Side-chain swaps in a minibinder against a tail assembly chaperone

The target was a tail assembly chaperone, or possibly one domain of it.

Target sequence: MTNILKQFDTVGASNQGAWLHLQLPDNGGPAYLDEAQKKPLRLKIKGPDSDEWTAFQRKAAKKNQDELEEDDNASVDADLFARMTLDTENIPDESGEGTRGKSYDELYQLYLDYKDIRIQALRFVLKRSNFTQPQQSG

Starting binder: GEYEFEPPQVVEFDKPLSLDELRDYLRKEFGEDAKIFFRVMDADENGNAVNEDGDEVVVLAIIKRPGKKIVFVYLFIKQ

Co-folded model of the target and the binder:
């Protein structure tokens, strides 16, 4: 019953999202809350064929002039990634005593405050192999 | 629907580059008649693309050429 055409449903895979395991900025090693490496810092992010990314690209393509000087690009990018993020795992809140949920406000502030995380999210979204459909068995 | 796009490209540089240098690179890749519009994906509070701490900077280049599909080029620039 597996249809090989399912592997070409890149929109479905992008809207479903995939988990990004955040890397430490100083060494590129995967980030964990604990020394036992059982609590990875992860963000579930939609892919490049998602509705949100597609709308961003269409809007960007309409611009013919330097509109970047009129807006704070960090806030625009933080809004984009907050809307594209479906879930979190082990992401500390501002106090460090708890973890962030997946509300828009918490995600927006995360992406606004930490440009390295925005860059990791961007690089993750742009790698299409991160967003795959189930394997065909057989 | 109104716009047709080629698959996006990702290009990485391991040295700082100015927008003029990036434009020269892109015109060599896409032709001298290419219109190139930059959007800084990650900038400081003043809109500058350069990071003095050696962190990555990301620039989106939108390439428009007569009679051709639009190309999005994501330029990752390390210090």
């Amino acid at each position: 019953m597996t249809n090989i055409l399912k592997q070409f449903d890149t929109v479905g895979a992008s809207n479903q999202g995939a988990w990004l395991h955040l890397q430490l900025p100083d060494n590129g090693g995967p980030a964990y809350l604990d020394e036992a490496q059982k609590k990875p810092l992860r963000l579930k992010i939609k892919g490049p064929d998602s509705d949100e990314w597609t709308a961003f690209q269409r809007k960007a393509a309409k611009k013919n002039q330097d509109e970047l000087e009129e807006d704070d690009n960090a806030s625009v990018d933080a809004d984009l990634f907050a809307r594209m993020t479906l879930d979190t795992e082990n992401i500390p809140d501002e106090s460090g005593e708890g973890t962030r949920g997946k509300s828009y406000d918490e995600l927006y502030q995360l992406y606004l405050d930490y440009k390295d995380i925005r860059i990791q999210a961007l690089r993750f979204v742009l790698k299409r192999s991160n967003f795959t459909q189930p394997q065909q068995s057989g | 629907g109104e716009y047709e796009f080629e698959p996006p490209q990702v290009v990485e540089f391991d040295k700082p580059l100015s927008l003029d240098e990036l434009r020269d690179y892109l015109r060599k890749e896409f032709g001298e008649d290419a219109k190139i519009f930059f959007r800084v994906m990650d900038a400081d509070e003043n809109g500058n693309a350069v990071n003095e701490d050696g962190d990555e900077v990301v620039v989106l280049a939108i390439i428009k050429r007569p009679g051709k599909k639009i190309v999005f080029v994501y330029l990752f620039i390390k210090q």

All structures and binding outcomes here were computed, not measured.

Y74V loosened the binder's predicted grip on the target. Y74, on the binder's fourth strand, had rested against target L122 and L126, and with valine no reliable complex emerged. Valine was probably too short to reach those leucines, and the starting design stayed as the reference.

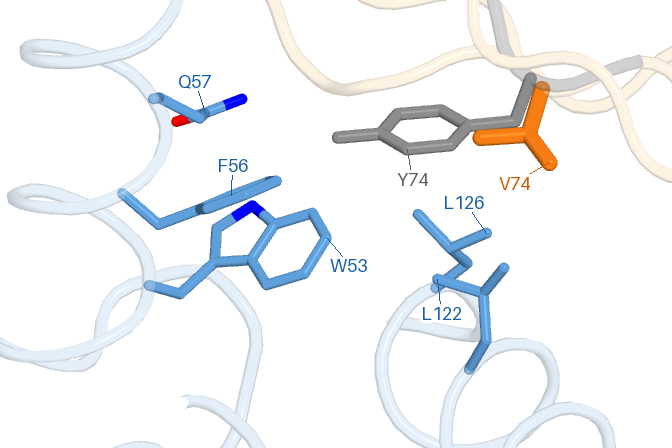
Y74V near target W53, F56, Q57, L122 and L126, with the old side chain gray, the new one orange and target residues blue. Dashes in these pictures mark polar contacts in a single prediction; a bond that most other predictions lack is treated as absent in the text.

L60M showed a gain in predicted affinity and became the reference. Leucine on the third strand had only grazed target F56, whereas methionine settled against the ring, plausibly thanks to its longer, flexible side chain. Binder R39 also reached F56, and binder Y74 gained a hydrogen bond to target Q57.

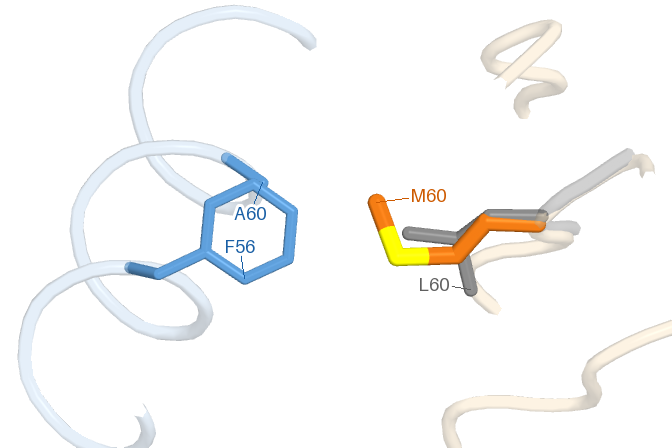
L60M with target F56 and A60.

F5Y+R39H disfavored binding in the prediction. On the second strand, histidine kept R39's contacts with target F56 and N73 and added V76, but a hydrogen bond replaced the salt bridge to D77. Loop residue Y5 kept target A61 and lost R58. Giving up the charge pair may have mattered, though the two swaps were not separated here.

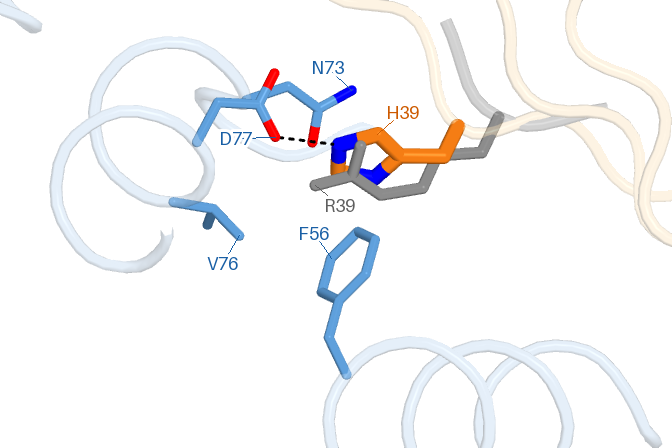
R39H with target F56, N73, V76 and D77.

With F5Y+R39E, recognition of the target was expected to deteriorate. E39 left target F56, N73 and D77 for a salt bridge with K63, and lay close to the similarly charged D71. Y5 only brushed target R58. An acid seemed a poor match for this acidic stretch of the target.

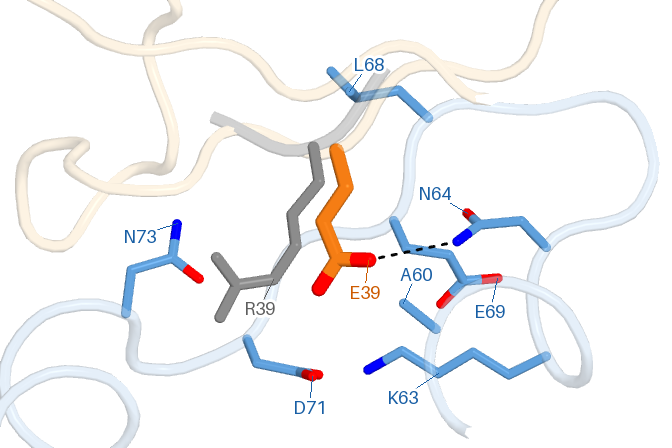
R39E with target K63, L68, E69, D71 and N73.

P8E tightened the modelled grip and joined L60M in the reference. The loop proline had made no lasting contact, while glutamate formed a salt bridge with target R128, a likely source of the gain. Binder M60 and I62 also picked up target A60 and A61, respectively.

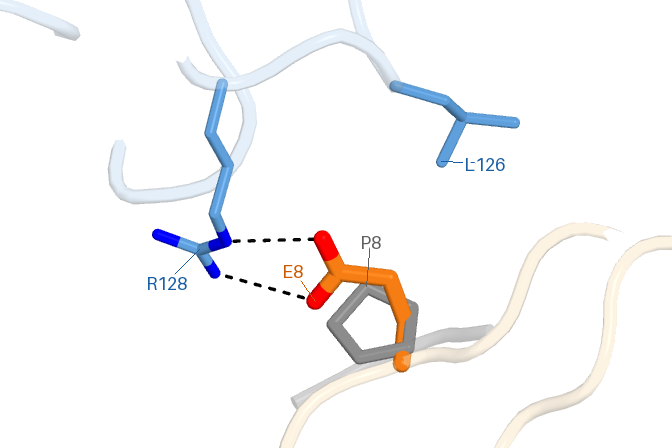
P8E with target L126 and R128.

F38S+M41L showed a loss in predicted affinity. On the second strand, F38's hydrogen bond through the backbone to target Q65 gave way to backbone pairing of S38 with E67 and E69, plus contact with L68. Loop residue M41 had leaned on target F56, D77 and L122, but leucine made only glancing contacts. Neither swap could be blamed alone.

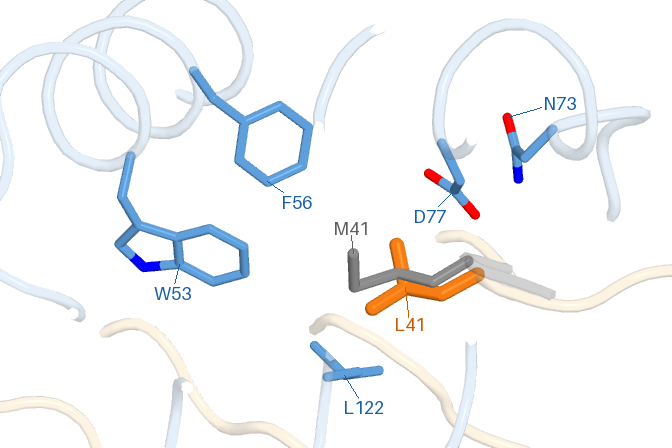
M41L with target W53, F56, N73, D77 and L122.

I36S strongly disfavored predicted binding and left no dependable pose. I36, on the second strand, had hardly met target Q65, so its contacts did not explain the drop. The isoleucine may have supported the binder's own fold.

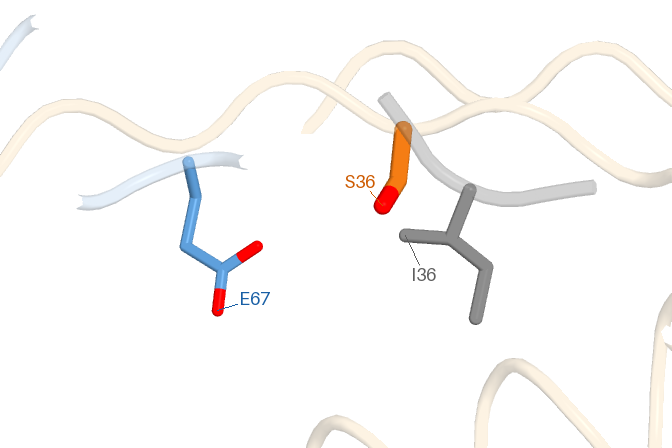
I36S with target E67.

With R39N, predicted recognition deteriorated. Arginine had lain along target F56, L68 and N73, hydrogen bonding to N73 and pairing with D77, while asparagine just skimmed K63. Like histidine and glutamate before it, asparagine lacked arginine's combination of reach and positive charge, which was probably what this site needed.

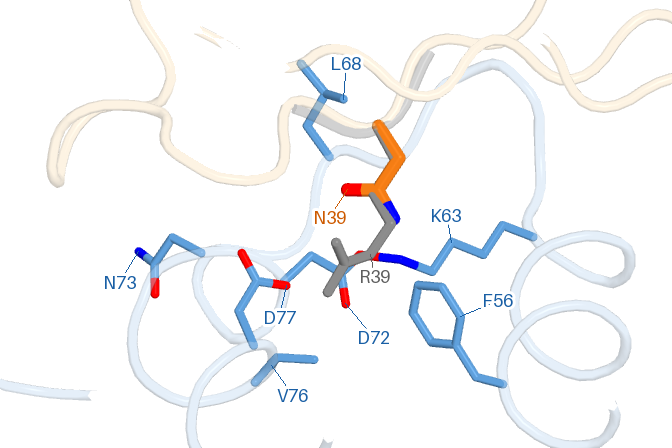
R39N with target F56, K63, L68, N73 and D77.

M41K neither tightened nor loosened the predicted grip, and the reference kept methionine. Lysine gave up target F56, D77 and L122 and hovered by E69, D71, D72 and N73. Binder V40 lost its backbone hydrogen bond to target N73, but binder I62 gained L68 and binder F72 gained A60 and A61. These rearrangements may have offset each other.

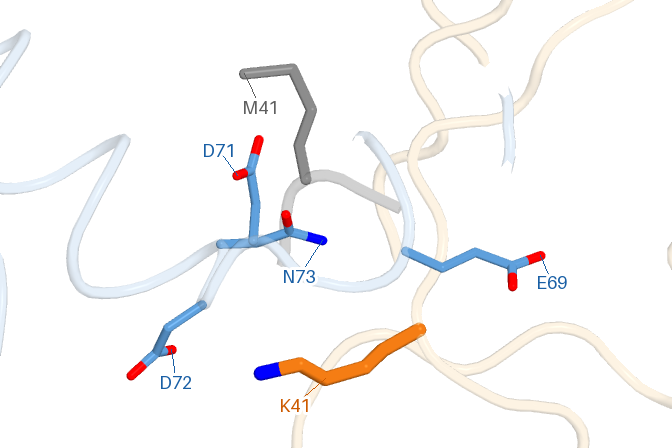
M41K with target E69, D71, D72 and N73, the old binder overlaid on the new pose.

K64V showed a loss in computed affinity. The third-strand lysine had donated a hydrogen bond to the backbone of target A61, while valine made no persistent contact. Binder Y3 also lost A61. A long side chain with a polar tip appeared useful here.

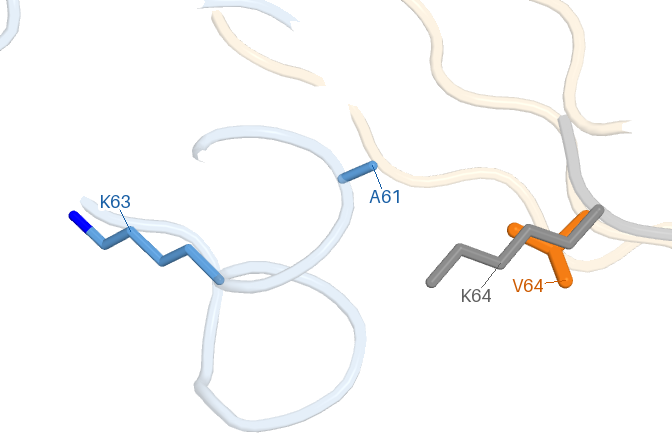
K64V with target A61 and K63.

K64W+F76N heavily disfavored predicted binding, and no credible complex was found. The swaps removed both the lysine that bonded to target A61 and the fourth-strand ring that covered target L122, R123 and L126. Weakening two separate anchors may have been too much.

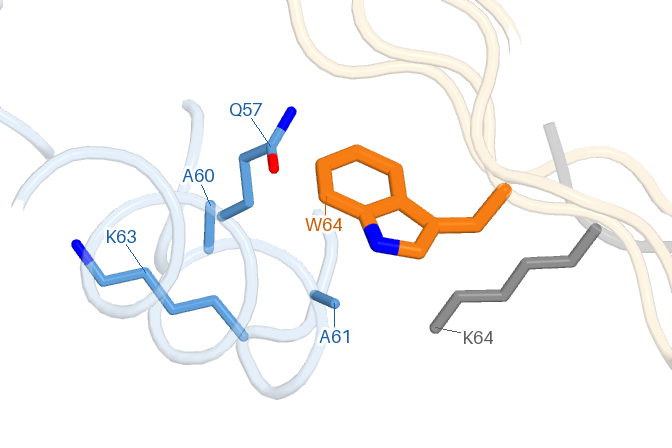
K64W with target Q57, A60, A61 and K63.

With F72Y+Y74K, predicted recognition deteriorated sharply, with no trustworthy pose. On the fourth strand, F72 had touched target Q57, and Y74 had bonded to Q57 while nestling against W53 and L126. Together with Y74V, this suggested a need for the ring at 74, although F72Y could have contributed.

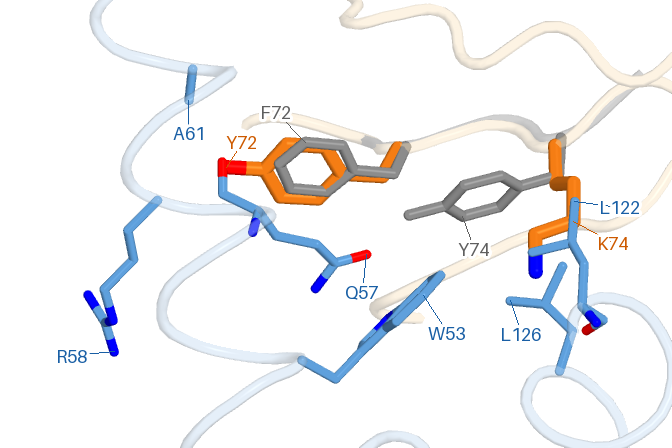
F72Y+Y74K with target W53, Q57, A61, L122 and L126, the variant overlaid on the earlier design's pose.

F76N alone loosened the modelled grip. Asparagine hydrogen bonded to target R123 but no longer covered L122 and L126. Binder V10 also lost L126, and binder E12 lost its salt bridge to R123. A polar bond apparently could not replace the nonpolar cover. The drop was smaller than with K64W+F76N, suggesting that the tryptophan had added to the damage.

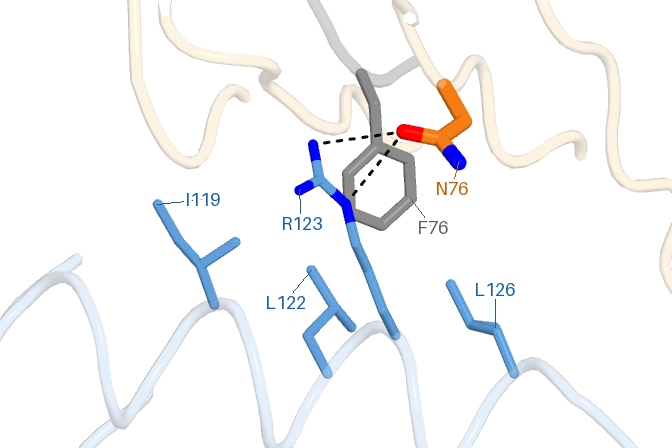
F76N with target I119, L122, R123 and L126.

F37Y+D42N showed a gain in predicted affinity, and both swaps entered the reference. Y37, on the second strand, kept phenylalanine's contacts with target N64 and Q65. In the loop, D42 had touched target K115 and formed a salt bridge with R118, whereas N42 lay against I119 and the backbone of binder A43 bonded to R118. The loop may have seated better, but neither swap was tested alone.

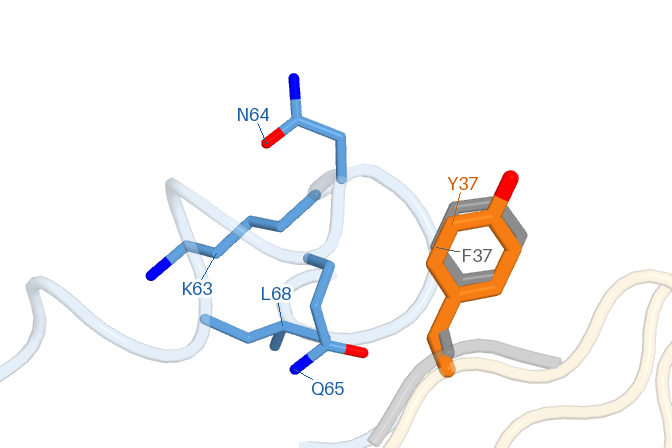
F37Y with target K63, N64, Q65 and L68.

E56Y disfavored binding in the model. The third-strand glutamate had formed a salt bridge with target R123, and tyrosine merely rested against that arginine. Binder D55 also came near the like charge of target D116. Charge pairing seemed more valuable here than added bulk.

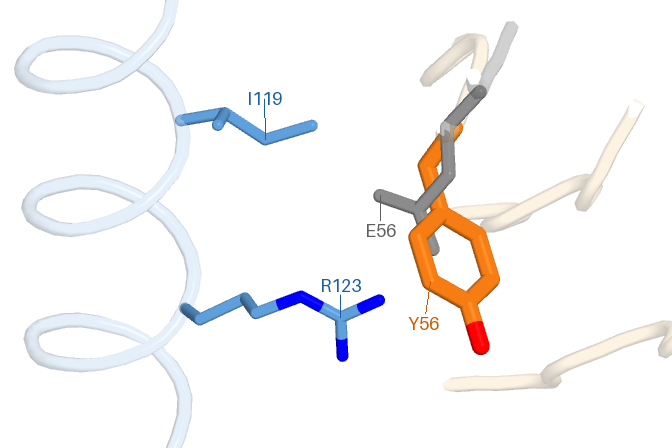
E56Y with target I119 and R123.

With F5Y alone, predicted recognition continued essentially unaltered, and the reference kept phenylalanine. F5 had touched target Q57, R58 and A61, while tyrosine retained only R58. This tolerance pointed toward position 39 as the cause of the earlier paired losses, though the reference had changed since then.

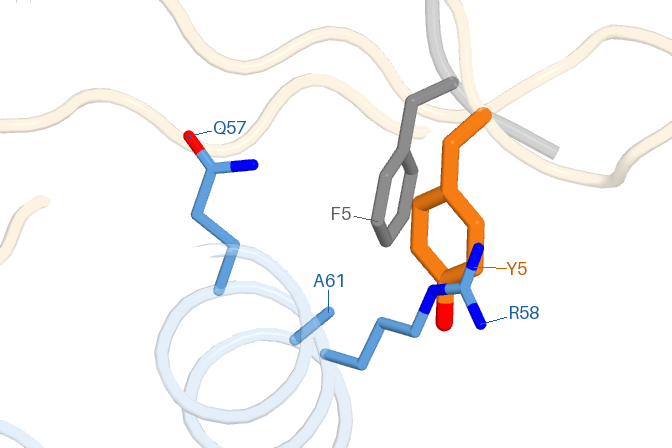
F5Y with target Q57, R58 and A61.

E2A+N48Y left the predicted grip about the same and was not kept. In the binder's loops, E2 had only grazed target K62, and N48 target K115. A2 brushed target T54 and Y48 found no stable partner, so both positions looked peripheral. A new salt bridge from binder E4 to target R58 brought no net benefit.

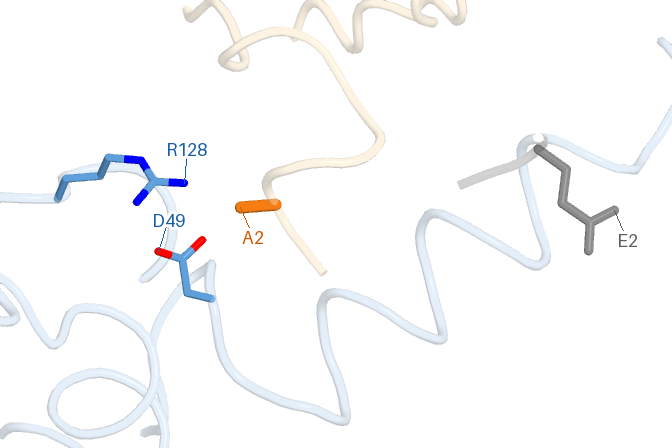
E2A with target D49 and R128, the old binder overlaid on the new pose.

E45P showed no real change in predicted affinity and was not adopted. Proline kept this loop's contact with target L112 and removed a like charge near D113, while binder D44 gained a salt bridge with target K115. The contacts did not explain why these changes failed to help.

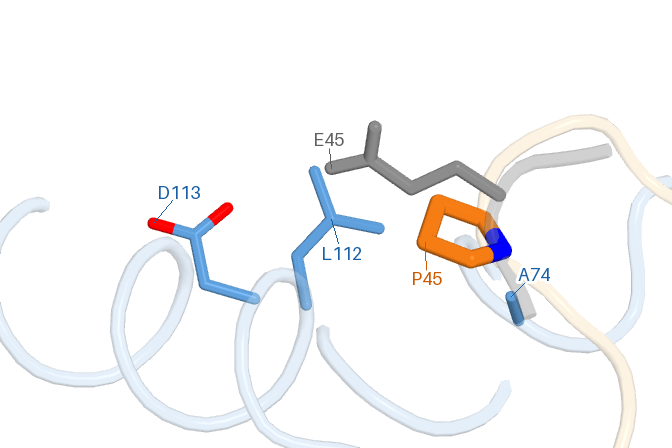
E45P with target A74, L112 and D113.

The best design overall carried P8E+F37Y+D42N+L60M. It was predicted to bind far better than the starting binder, with a confidently modelled interface.

Final binder: GEYEFEPEQVVEFDKPLSLDELRDYLRKEFGEDAKIYFRVMNADENGNAVNEDGDEVVVMAIIKRPGKKIVFVYLFIKQ

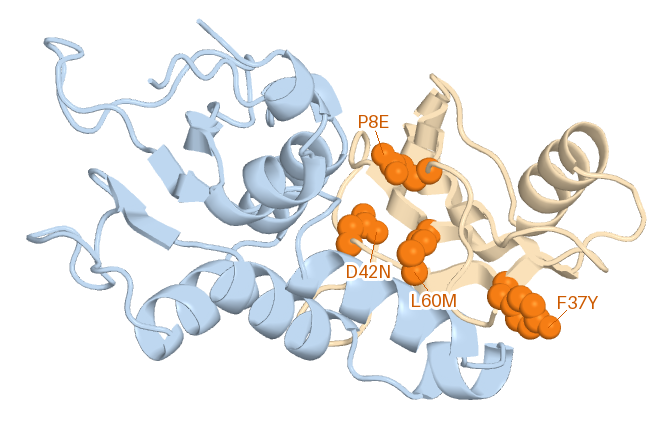
The final complex, with the target pale blue, the binder pale orange and side chains that differ from the start as orange spheres.

Against this target, the predictions favored aromatic side chains over its nonpolar helical surface: binder Y74 against W53 and L126, with a hydrogen bond to Q57, and binder F76 across L122, R123 and L126. They preferred methionine to leucine at binder position 60, against target F56. Around that core they favored arginine at 39 for target D77, glutamates at 8 and 56 for target R128 and R123, and lysine at 64 for the backbone of target A61. Y37 and N42 were favored as a pair, while the swaps M41K, F5Y, E2A+N48Y and E45P made little difference.

The predictions argued against small or non-aromatic replacements at binder positions 74 and 76, against trading away the salt bridges at 39 and 56 or the hydrogen bond at 64, and against serine in place of I36, even though that residue scarcely reached the target.